Side-chain swaps in an antibody Fv against ribosomal protein bS6

The target is small ribosomal subunit protein bS6 from Alphaproteobacteria: MAYYESVLVFRQDLTEPQVKEKAAKFTEIIKELGGNVKSTEFWGLKNLAYVIRKNRKAHYVMLNIELPGEQIAELERRSRIDEDVIRFLNVRVDELATTPSVMMKKNNEEGE

The starting Fv, with its heavy chain (HC) and light chain (LC) each numbered sequentially: VH: QITLKESGPTLVKPTQTLTLTCTVSGFSISRMDMHWIRQPPGKALEWLGVILLDGKKLYNAAFMSRLTITKDNSKNQVVLTMNNMDPVDTATYYCAASPVGLGIFYLWGQGTLVTVSS VL: DIQMTQSPSSLSASVGDRVTITCKASQDIENELAWYQQKPGKAPKLLIYLATKRRTGVPDRFSGSGYGTDFTFTISSLQPEDIATYFCQQSDKIPYTFGQGTKLEIK

Predicted structure:
Amino acid sequence: MAYYESVLVFRQDLTEPQVKEKAAKFTEIIKELGGNVKSTEFWGLKNLAYVIRKNRKAHYVMLNIELPGEQIAELERRSRIDEDVIRFLNVRVDELATTPSVMMKKNNEEGE
Amino acid sequence: QITLKESGPTLVKPTQTLTLTCTVSGFSISRMDMHWIRQPPGKALEWLGVILLDGKKLYNAAFMSRLTITKDNSKNQVVLTMNNMDPVDTATYYCAASPVGLGIFYLWGQGTLVTVSS
Amino acid sequence: DIQMTQSPSSLSASVGDRVTITCKASQDIENELAWYQQKPGKAPKLLIYLATKRRTGVPDRFSGSGYGTDFTFTISSLQPEDIATYFCQQSDKIPYTFGQGTKLEIK
Repeated sequence: MAYYESVLVFRQDLTEPQVKEKAAKFTEIIKELGGNVKSTEFWGLKNLAYVIRKNRKAHYVMLNIELPGEQIAELERRSRIDEDVIRFLNVRVDELATTPSVMMKKNNEEGE
Repeated sequence: QITLKESGPTLVKPTQTLTLTCTVSGFSISRMDMHWIRQPPGKALEWLGVILLDGKKLYNAAFMSRLTITKDNSKNQVVLTMNNMDPVDTATYYCAASPVGLGIFYLWGQGTLVTVSS
Repeated sequence: DIQMTQSPSSLSASVGDRVTITCKASQDIENELAWYQQKPGKAPKLLIYLATKRRTGVPDRFSGSGYGTDFTFTISSLQPEDIATYFCQQSDKIPYTFGQGTKLEIK
């Protein structure tokens, strides 16, 4: 498993519900590829520093993911063919689970 | 394992041209926006410009007459060229990467100090 | 160009103290504000982006708040390893611009 900060950039004319549907679609794709989405950040509709495919604004969604490293190419292929994705970037990170609190259920609880 | 590393001369004479190379490992520069940022000693960081994934360039207007940013995808390198260097251009020069279309600098090189003096 | 004004320029505090640094933009930048930590001889390290979001791996004691023109960076309980210079940066419009920094020292 490798860890990625996965940024998806969607065309400006999607509605917020449509952006959430797209995030859910990519969450399911990541699961199909044997990965998992640890968290999702919706950054909102942002002004672009420059025009991209005739968009002056774009919706940004960042997914903190774990994914088998050999599957990143397939995730990028799926991102490239989606008509609503105008750009994407996957940055490999050493570890997503740097907030230790998320793994505590078994280790910190000893009751029955 | 993504790393950015700046290389080039550390001493340049006034009026000479500076050329710095940022070598990227662990990721293809064909998929990211690459920025150059400098920090004069004891002063704030200054953004110089960006080369986009498609090769288009945007420069800080304060430097654009002297500044060229290029890239070589086959070598995974980004190159900064700055003409007519002056002692006030003494700074640590960084390459950095951001999400496309934004200026949030997630990844930084280690930086290289360039001194401009006679 | 958007001017970023930081205060204070330097700050001395004890371990365990709450530390607050402010940053003011010369125009409305919404939430397009980042905070960086820079230790001597090192590149800046991104801590906070979009005013309030903590980068993965950044300890919970670091936080950011604000919107529009007035922004605050807080260390809730200062640790010895937090000795550094801290910078704000607007990410709204090119040229991207940085505050002059706040040098943080331990008493």

All structures and binding effects here are computed rather than measured, so they may be mistaken.

1. What LC p.Asn31Asp does, basically, is leave predicted binding as it was. The asparagine, in CDR-L1, hydrogen bonds to target Lys46, and the similarly sized aspartate turns that into a salt bridge. HC Arg31 also picks up target Phe88. The cost of stripping water from a charged group may cancel what the ion pair offers. The starting design remains the current lead.

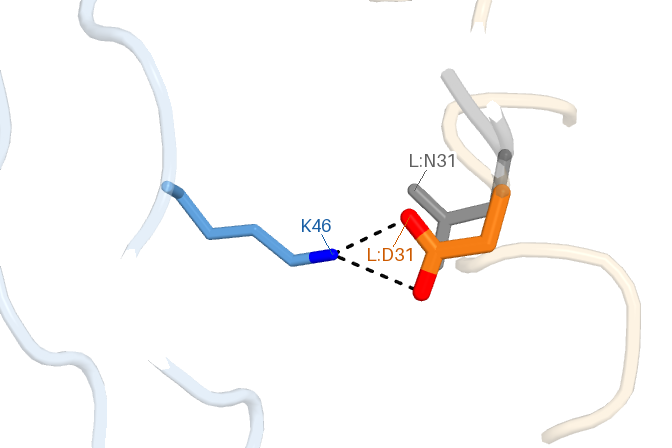
LC p.Asn31Asp beside target Lys46, with the old side chain in gray, the new one in orange and the target in blue. In every panel, a dashed line is a polar contact in that particular model; the text goes by what most predictions agree on, which may be fewer bonds.

2. So, HC p.Leu58Phe with HC p.Leu107Asp versus the current lead: the variant is predicted to bind more weakly. Leu58, in CDR-H2, rests against target Tyr50, and Leu107, in CDR-H3, against target Val91. The variant cannot be placed reliably on the target, so we have no new contacts to read. A bulkier ring or a charge beside valine could each be responsible, and neither swap is kept.

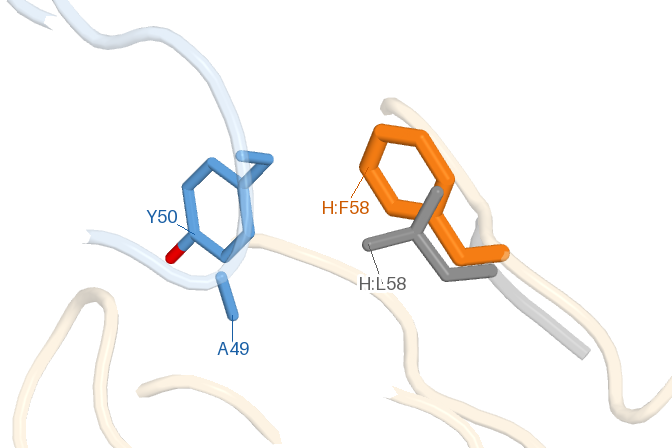
HC p.Leu58Phe with target Ala49 and Tyr50.

3. HC p.Arg31Lys leaves the Fv a stronger predicted binder. The CDR-H1 arginine lies against Glu76 on a target helix and forms a salt bridge with it, but also sits near the positive charge of target Arg80. Lysine keeps the bridge without that close approach. Less repulsion is the likely benefit, even though HC Leu107 loses touch with target Val91. This becomes the current lead.

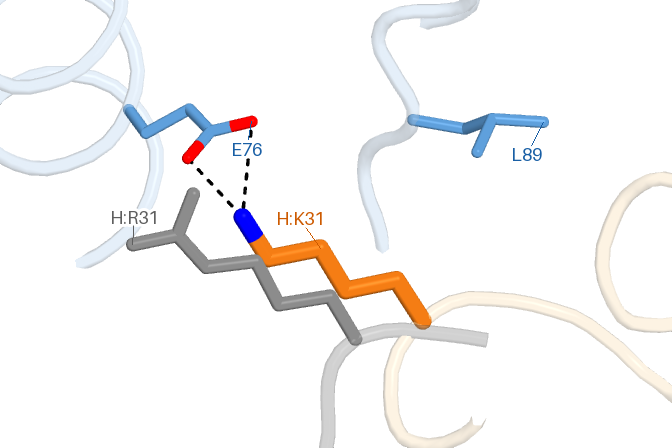
HC p.Arg31Lys with target Glu76 and Leu89.

4. Together, LC p.Arg55Lys and LC p.Ile94Arg strengthen modelled binding to the target. In CDR-L2, Lys55 leans on target Glu5 and pairs with its charge, just as arginine did. In CDR-L3, Ile94 had no lasting partner, whereas Arg94 hydrogen bonds to the backbone of target Ala49. That bond is a tempting explanation, but this step cannot separate the swaps. Both go into the current lead.

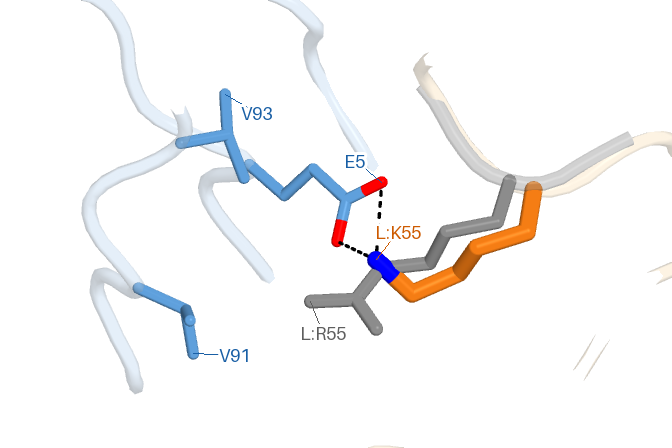
LC p.Arg55Lys with target Glu5, Val91 and Val93.

5. What LC p.Tyr49Arg does is reduce predicted binding. This framework tyrosine hydrogen bonds to target Glu41 and lies against target Trp43. Arginine keeps the tryptophan contact and forms salt bridges with target Glu5 and Glu41, while HC Tyr106 gains a hydrogen bond to Glu5. However, LC Lys55 loses its hold on Glu5, so in this setting the arginine may largely be displacing a useful neighbor. The current lead keeps tyrosine.

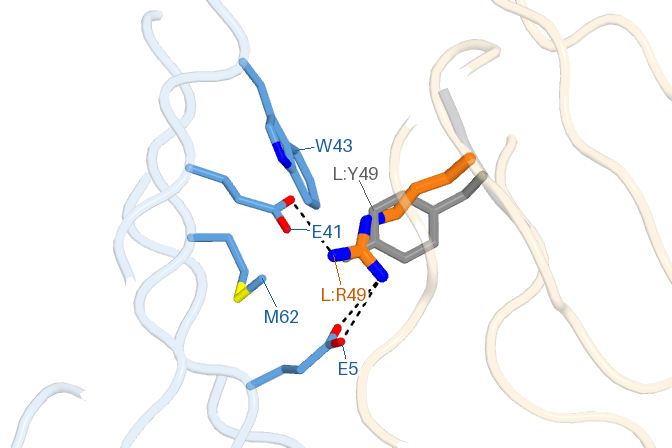
LC p.Tyr49Arg among target Glu5, Glu41, Trp43 and Met62.

6. Now HC p.Leu52Glu with LC p.Tyr96Val versus the current lead: the variant binds far more weakly in the model. Glu52, in CDR-H2, still meets target Tyr50, but puts a carboxylate where the ring had a nonpolar partner. In CDR-L3, Tyr96 only grazed target Ala49, and valine makes no lasting contact. The Fv shifts, and LC Lys55 no longer nestles against target Glu5. Either the new charge or the lost aromatic bulk could be to blame, and both swaps are dropped.

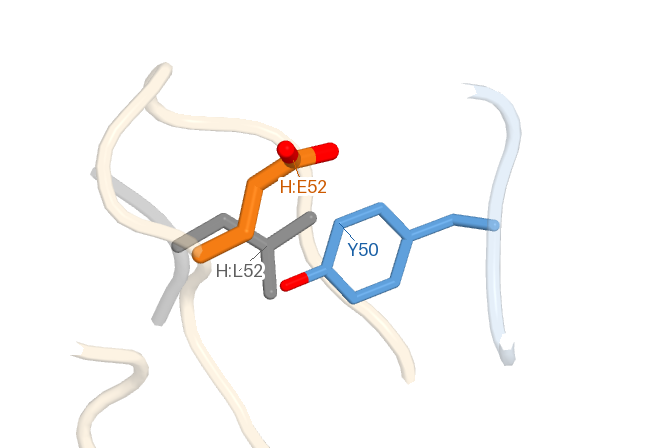
HC p.Leu52Glu beside target Tyr50.

7. LC p.Asn31Gly leaves the Fv a much weaker predicted binder. Glycine has no side chain to hydrogen bond with target Lys46, and although HC Leu102 now touches that lysine, LC Thr56 loses target Val93. Since aspartate was tolerated, the position seems to need an acceptor for Lys46, charged or not. Glycine may also loosen CDR-L1. Asparagine stays.

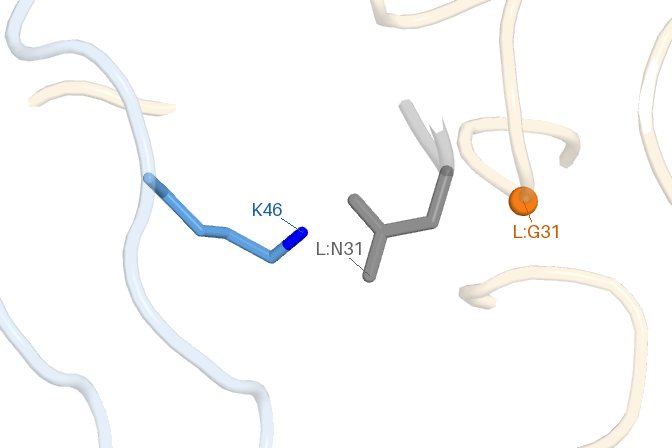
LC p.Asn31Gly beside target Lys46.

8. Combining HC p.Leu102Pro with LC p.Glu32Ala greatly weakens computed binding. Leu102, in CDR-H3, lies against target Trp43 and Tyr60, whereas proline reaches only Tyr60. In CDR-L1, alanine removes the salt bridge to target Lys46. The Fv shifts, breaking the bond from HC Gly101 to target Tyr50 and separating LC Lys55 from target Glu5. New links from LC Glu30 to target Lys46 and LC Asp92 to target Asn47 apparently cannot compensate. We cannot divide the loss between the swaps, and neither is kept.

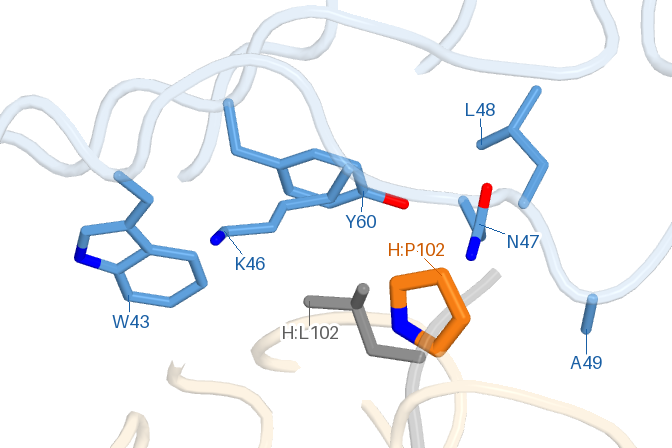
HC p.Leu102Pro with target Trp43, Lys46 through Ala49, and Tyr60.

9. What HC p.Pro99Thr does, basically, is boost predicted binding. The CDR-H3 proline touched target Leu89, while threonine sits against target Val7 and Trp43 as the Fv resettles. HC Tyr106 takes up Leu89 and LC Thr56 reaches target Ala97. In exchange, HC Met32 leaves Leu89, HC Val100 leaves target Arg87, and LC Thr56 loses its backbone bond to target Glu5. Removing proline's constraint may let the loop fit the target's strands better. This is the new current lead.

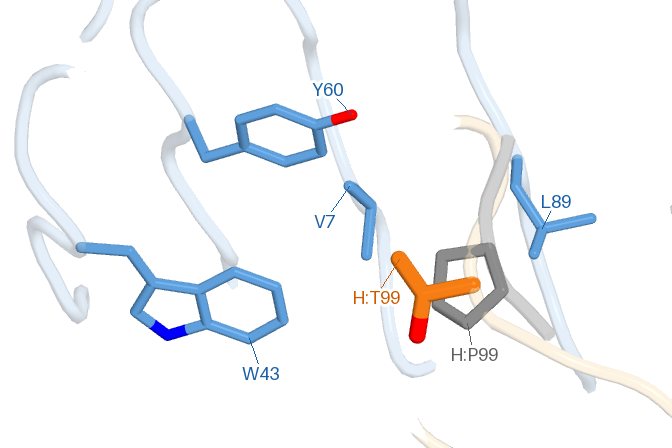
HC p.Pro99Thr with target Val7, Trp43, Tyr60 and Leu89.

10. So, LC p.Glu32Arg versus the current lead: the variant is expected to bind far more weakly. The salt bridge to target Lys46 goes, and arginine lies against target Asn47 instead. HC Thr99 loses target Trp43 and HC Tyr106 loses target Leu89 and Val91, though HC Val100 regains target Arg87. The simplest reading, consistent with step 8, is that Lys46 needs an acidic partner here. Glutamate stays.

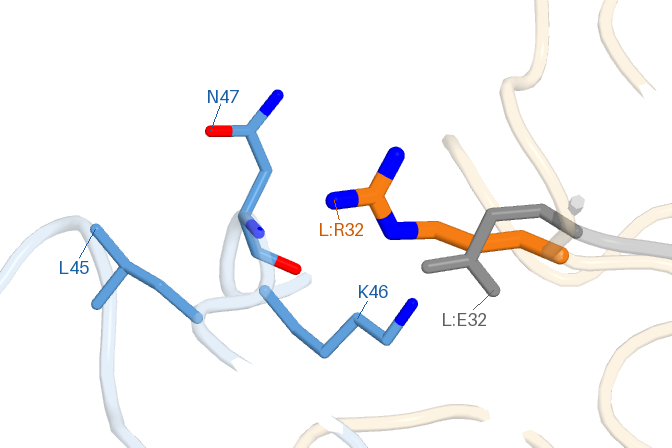
LC p.Glu32Arg with target Leu45, Lys46 and Asn47.

11. LC p.Arg94Ala leaves the Fv a weaker binder in the model. A methyl group cannot hydrogen bond to the backbone of target Ala49, and HC Leu58 also slips off target Tyr50. With position 94 changed alone, we have better grounds to think its bond contributed in step 4. The current lead keeps arginine.

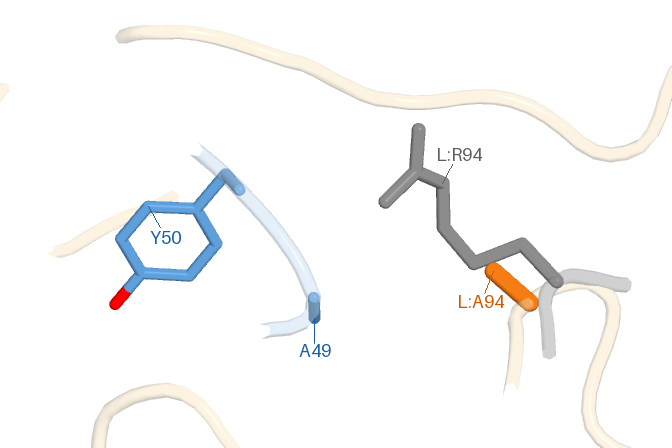
LC p.Arg94Ala with target Ala49 and Tyr50.

12. LC p.Arg94Lys leaves predicted binding essentially unchanged. Lysine preserves the bond to the backbone of target Ala49, and LC Thr56 loses target Ala97 at no evident cost. Set beside isoleucine and alanine, this suggests that the position needs a long hydrogen-bond donor, which either basic residue supplies. Arginine is carried forward.

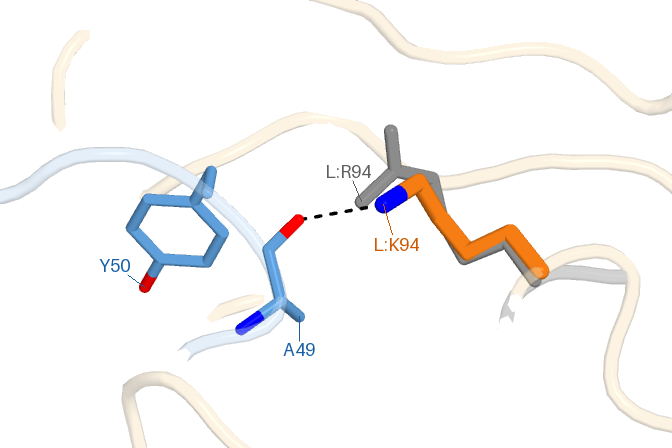
LC p.Arg94Lys with target Ala49 and Tyr50.

13. What LC p.Arg54Lys does is leave computed binding about where it was. Neither side chain engages the target steadily from this CDR-L2 position, and the charge is conserved. The contact between LC Thr56 and target Ala97 again disappears, so it probably contributes little. The current lead stands.

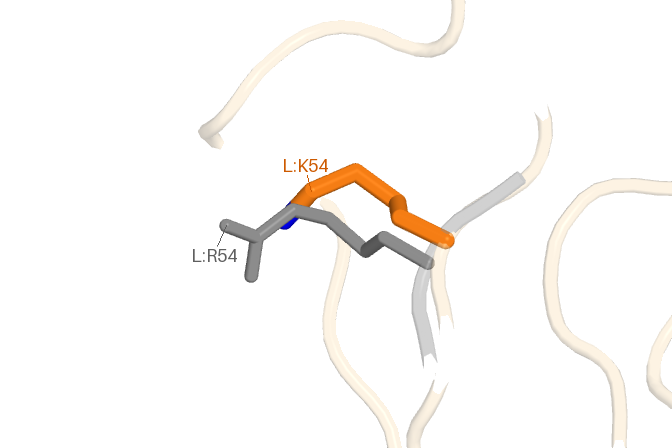
LC p.Arg54Lys, with no target residue near enough to draw.

14. Next, LC p.Tyr49Arg versus the current lead: this time the variant is predicted to bind tighter. Arginine stays against target Trp43 and trades tyrosine's hydrogen bond to target Glu41 for a salt bridge to target Glu5. LC Lys55 again loses its own bridge, but LC Thr56 recovers its backbone bond to Glu5 while leaving target Ala97. HC Thr99 lets go of Trp43. The only sequence difference from step 5 is HC p.Pro99Thr, so the altered seating of the Fv probably makes the arginine worthwhile. The swap joins the current lead.

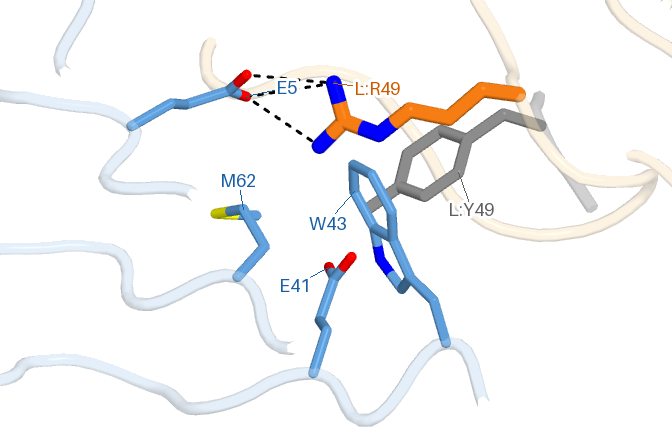
LC p.Tyr49Arg with target Glu5, Glu41, Trp43 and Met62.

15. LC p.Arg54Pro leaves the Fv about as good a predicted binder. Arginine now just brushes target Glu41, and proline does the same. Losing the charge and restricting the backbone make little difference, which, along with the lysine result, suggests a peripheral position. The swap is not kept.

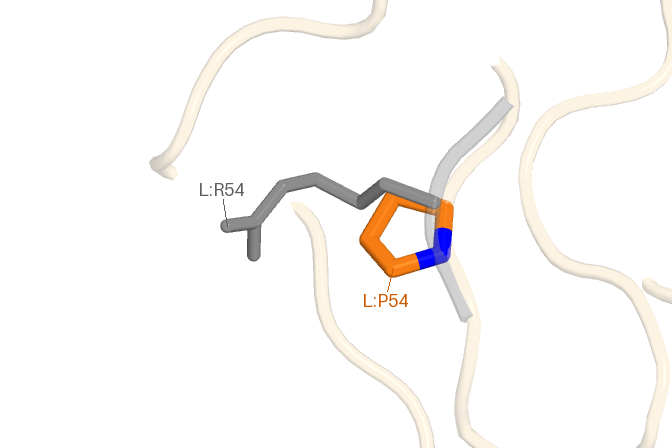
LC p.Arg54Pro, with no target residue close enough to show.

16. Together, HC p.Tyr106Asp and LC p.Leu50Asp sharply weaken modelled binding. Tyr106, in CDR-H3, covers target Leu89 and Val91, and Leu50, in CDR-L2, sits against target Trp43. No trustworthy arrangement emerges for the variant, so its contacts are unknown. Short, strongly hydrated carboxylates are probably poor partners for these nonpolar surfaces, though we cannot say which costs more. Both swaps are discarded.

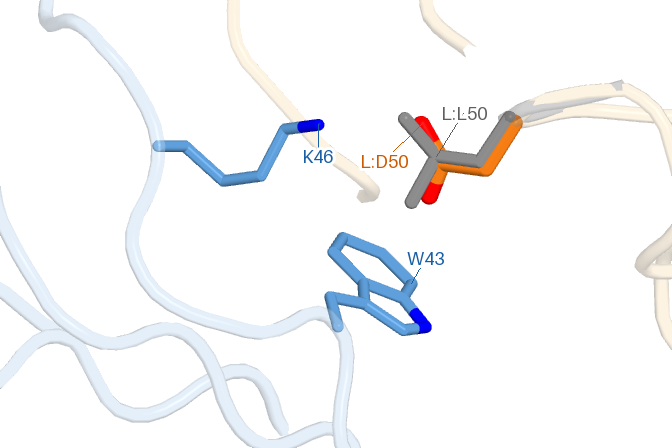
LC p.Leu50Asp, laid onto the earlier design's pose, with target Trp43 and Lys46.

17. What HC p.Gly101Pro does, basically, is reduce predicted binding by a large margin. This CDR-H3 glycine uses its backbone to hydrogen bond with target Tyr50 and the backbone of target Ala49. Proline keeps the Ala49 bond and presses against target Tyr50 and Ile52, but loses the Tyr50 hydrogen bond. Its missing amide hydrogen and rigid ring probably cost more than the added packing returns. Glycine stays.

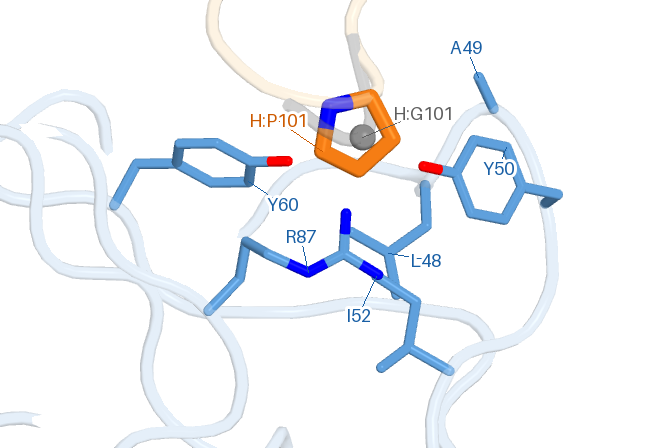
HC p.Gly101Pro with target Leu48, Ala49, Tyr50, Ile52, Tyr60 and Arg87.

The best design overall comes from step 14. It carries HC p.Arg31Lys and p.Pro99Thr with LC p.Tyr49Arg, p.Arg55Lys and p.Ile94Arg. Its interface is modelled with confidence, and it is predicted to bind far better than the start.

Its sequence is: VH: QITLKESGPTLVKPTQTLTLTCTVSGFSISKMDMHWIRQPPGKALEWLGVILLDGKKLYNAAFMSRLTITKDNSKNQVVLTMNNMDPVDTATYYCAASTVGLGIFYLWGQGTLVTVSS VL: DIQMTQSPSSLSASVGDRVTITCKASQDIENELAWYQQKPGKAPKLLIRLATKRKTGVPDRFSGSGYGTDFTFTISSLQPEDIATYFCQQSDKRPYTFGQGTKLEIK

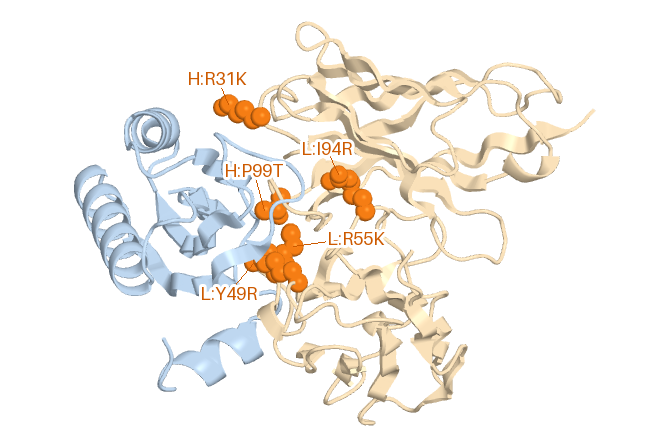
The final complex, with the target in pale blue, the Fv in pale orange and the side chains that differ from the start as orange spheres.

Against this target, the predictions favor nonpolar cover for the exposed strands: HC Leu102 on target Trp43 and Tyr60, LC Leu50 on Trp43, HC Phe27 on target Leu89, and HC Tyr106 on Leu89 and Val91. At the target's Ala49 and Tyr50 loop, they favor glycine at HC 101 for its backbone bonds and a long donor, arginine or lysine, at LC 94, with HC Asp33 and Leu52 against the tyrosine.

The charged sites call for matched partners. Target Lys46 is best served by glutamate at LC 32 and an acceptor, asparagine or aspartate, at LC 31. Target Glu76 does better with lysine than arginine at HC 31. Target Glu5 is held by LC Thr56 and Arg49, although that arginine is favored only once threonine has replaced proline at HC 99. LC 54 tolerates both replacements tried.

The predictions argue against reversing the charge at LC 32, removing the polar side chains at LC 31 or 94, and putting proline at HC 101. Acidic residues at the nonpolar contacts and proline at HC 102 also look unfavorable, though that evidence comes only from paired swaps.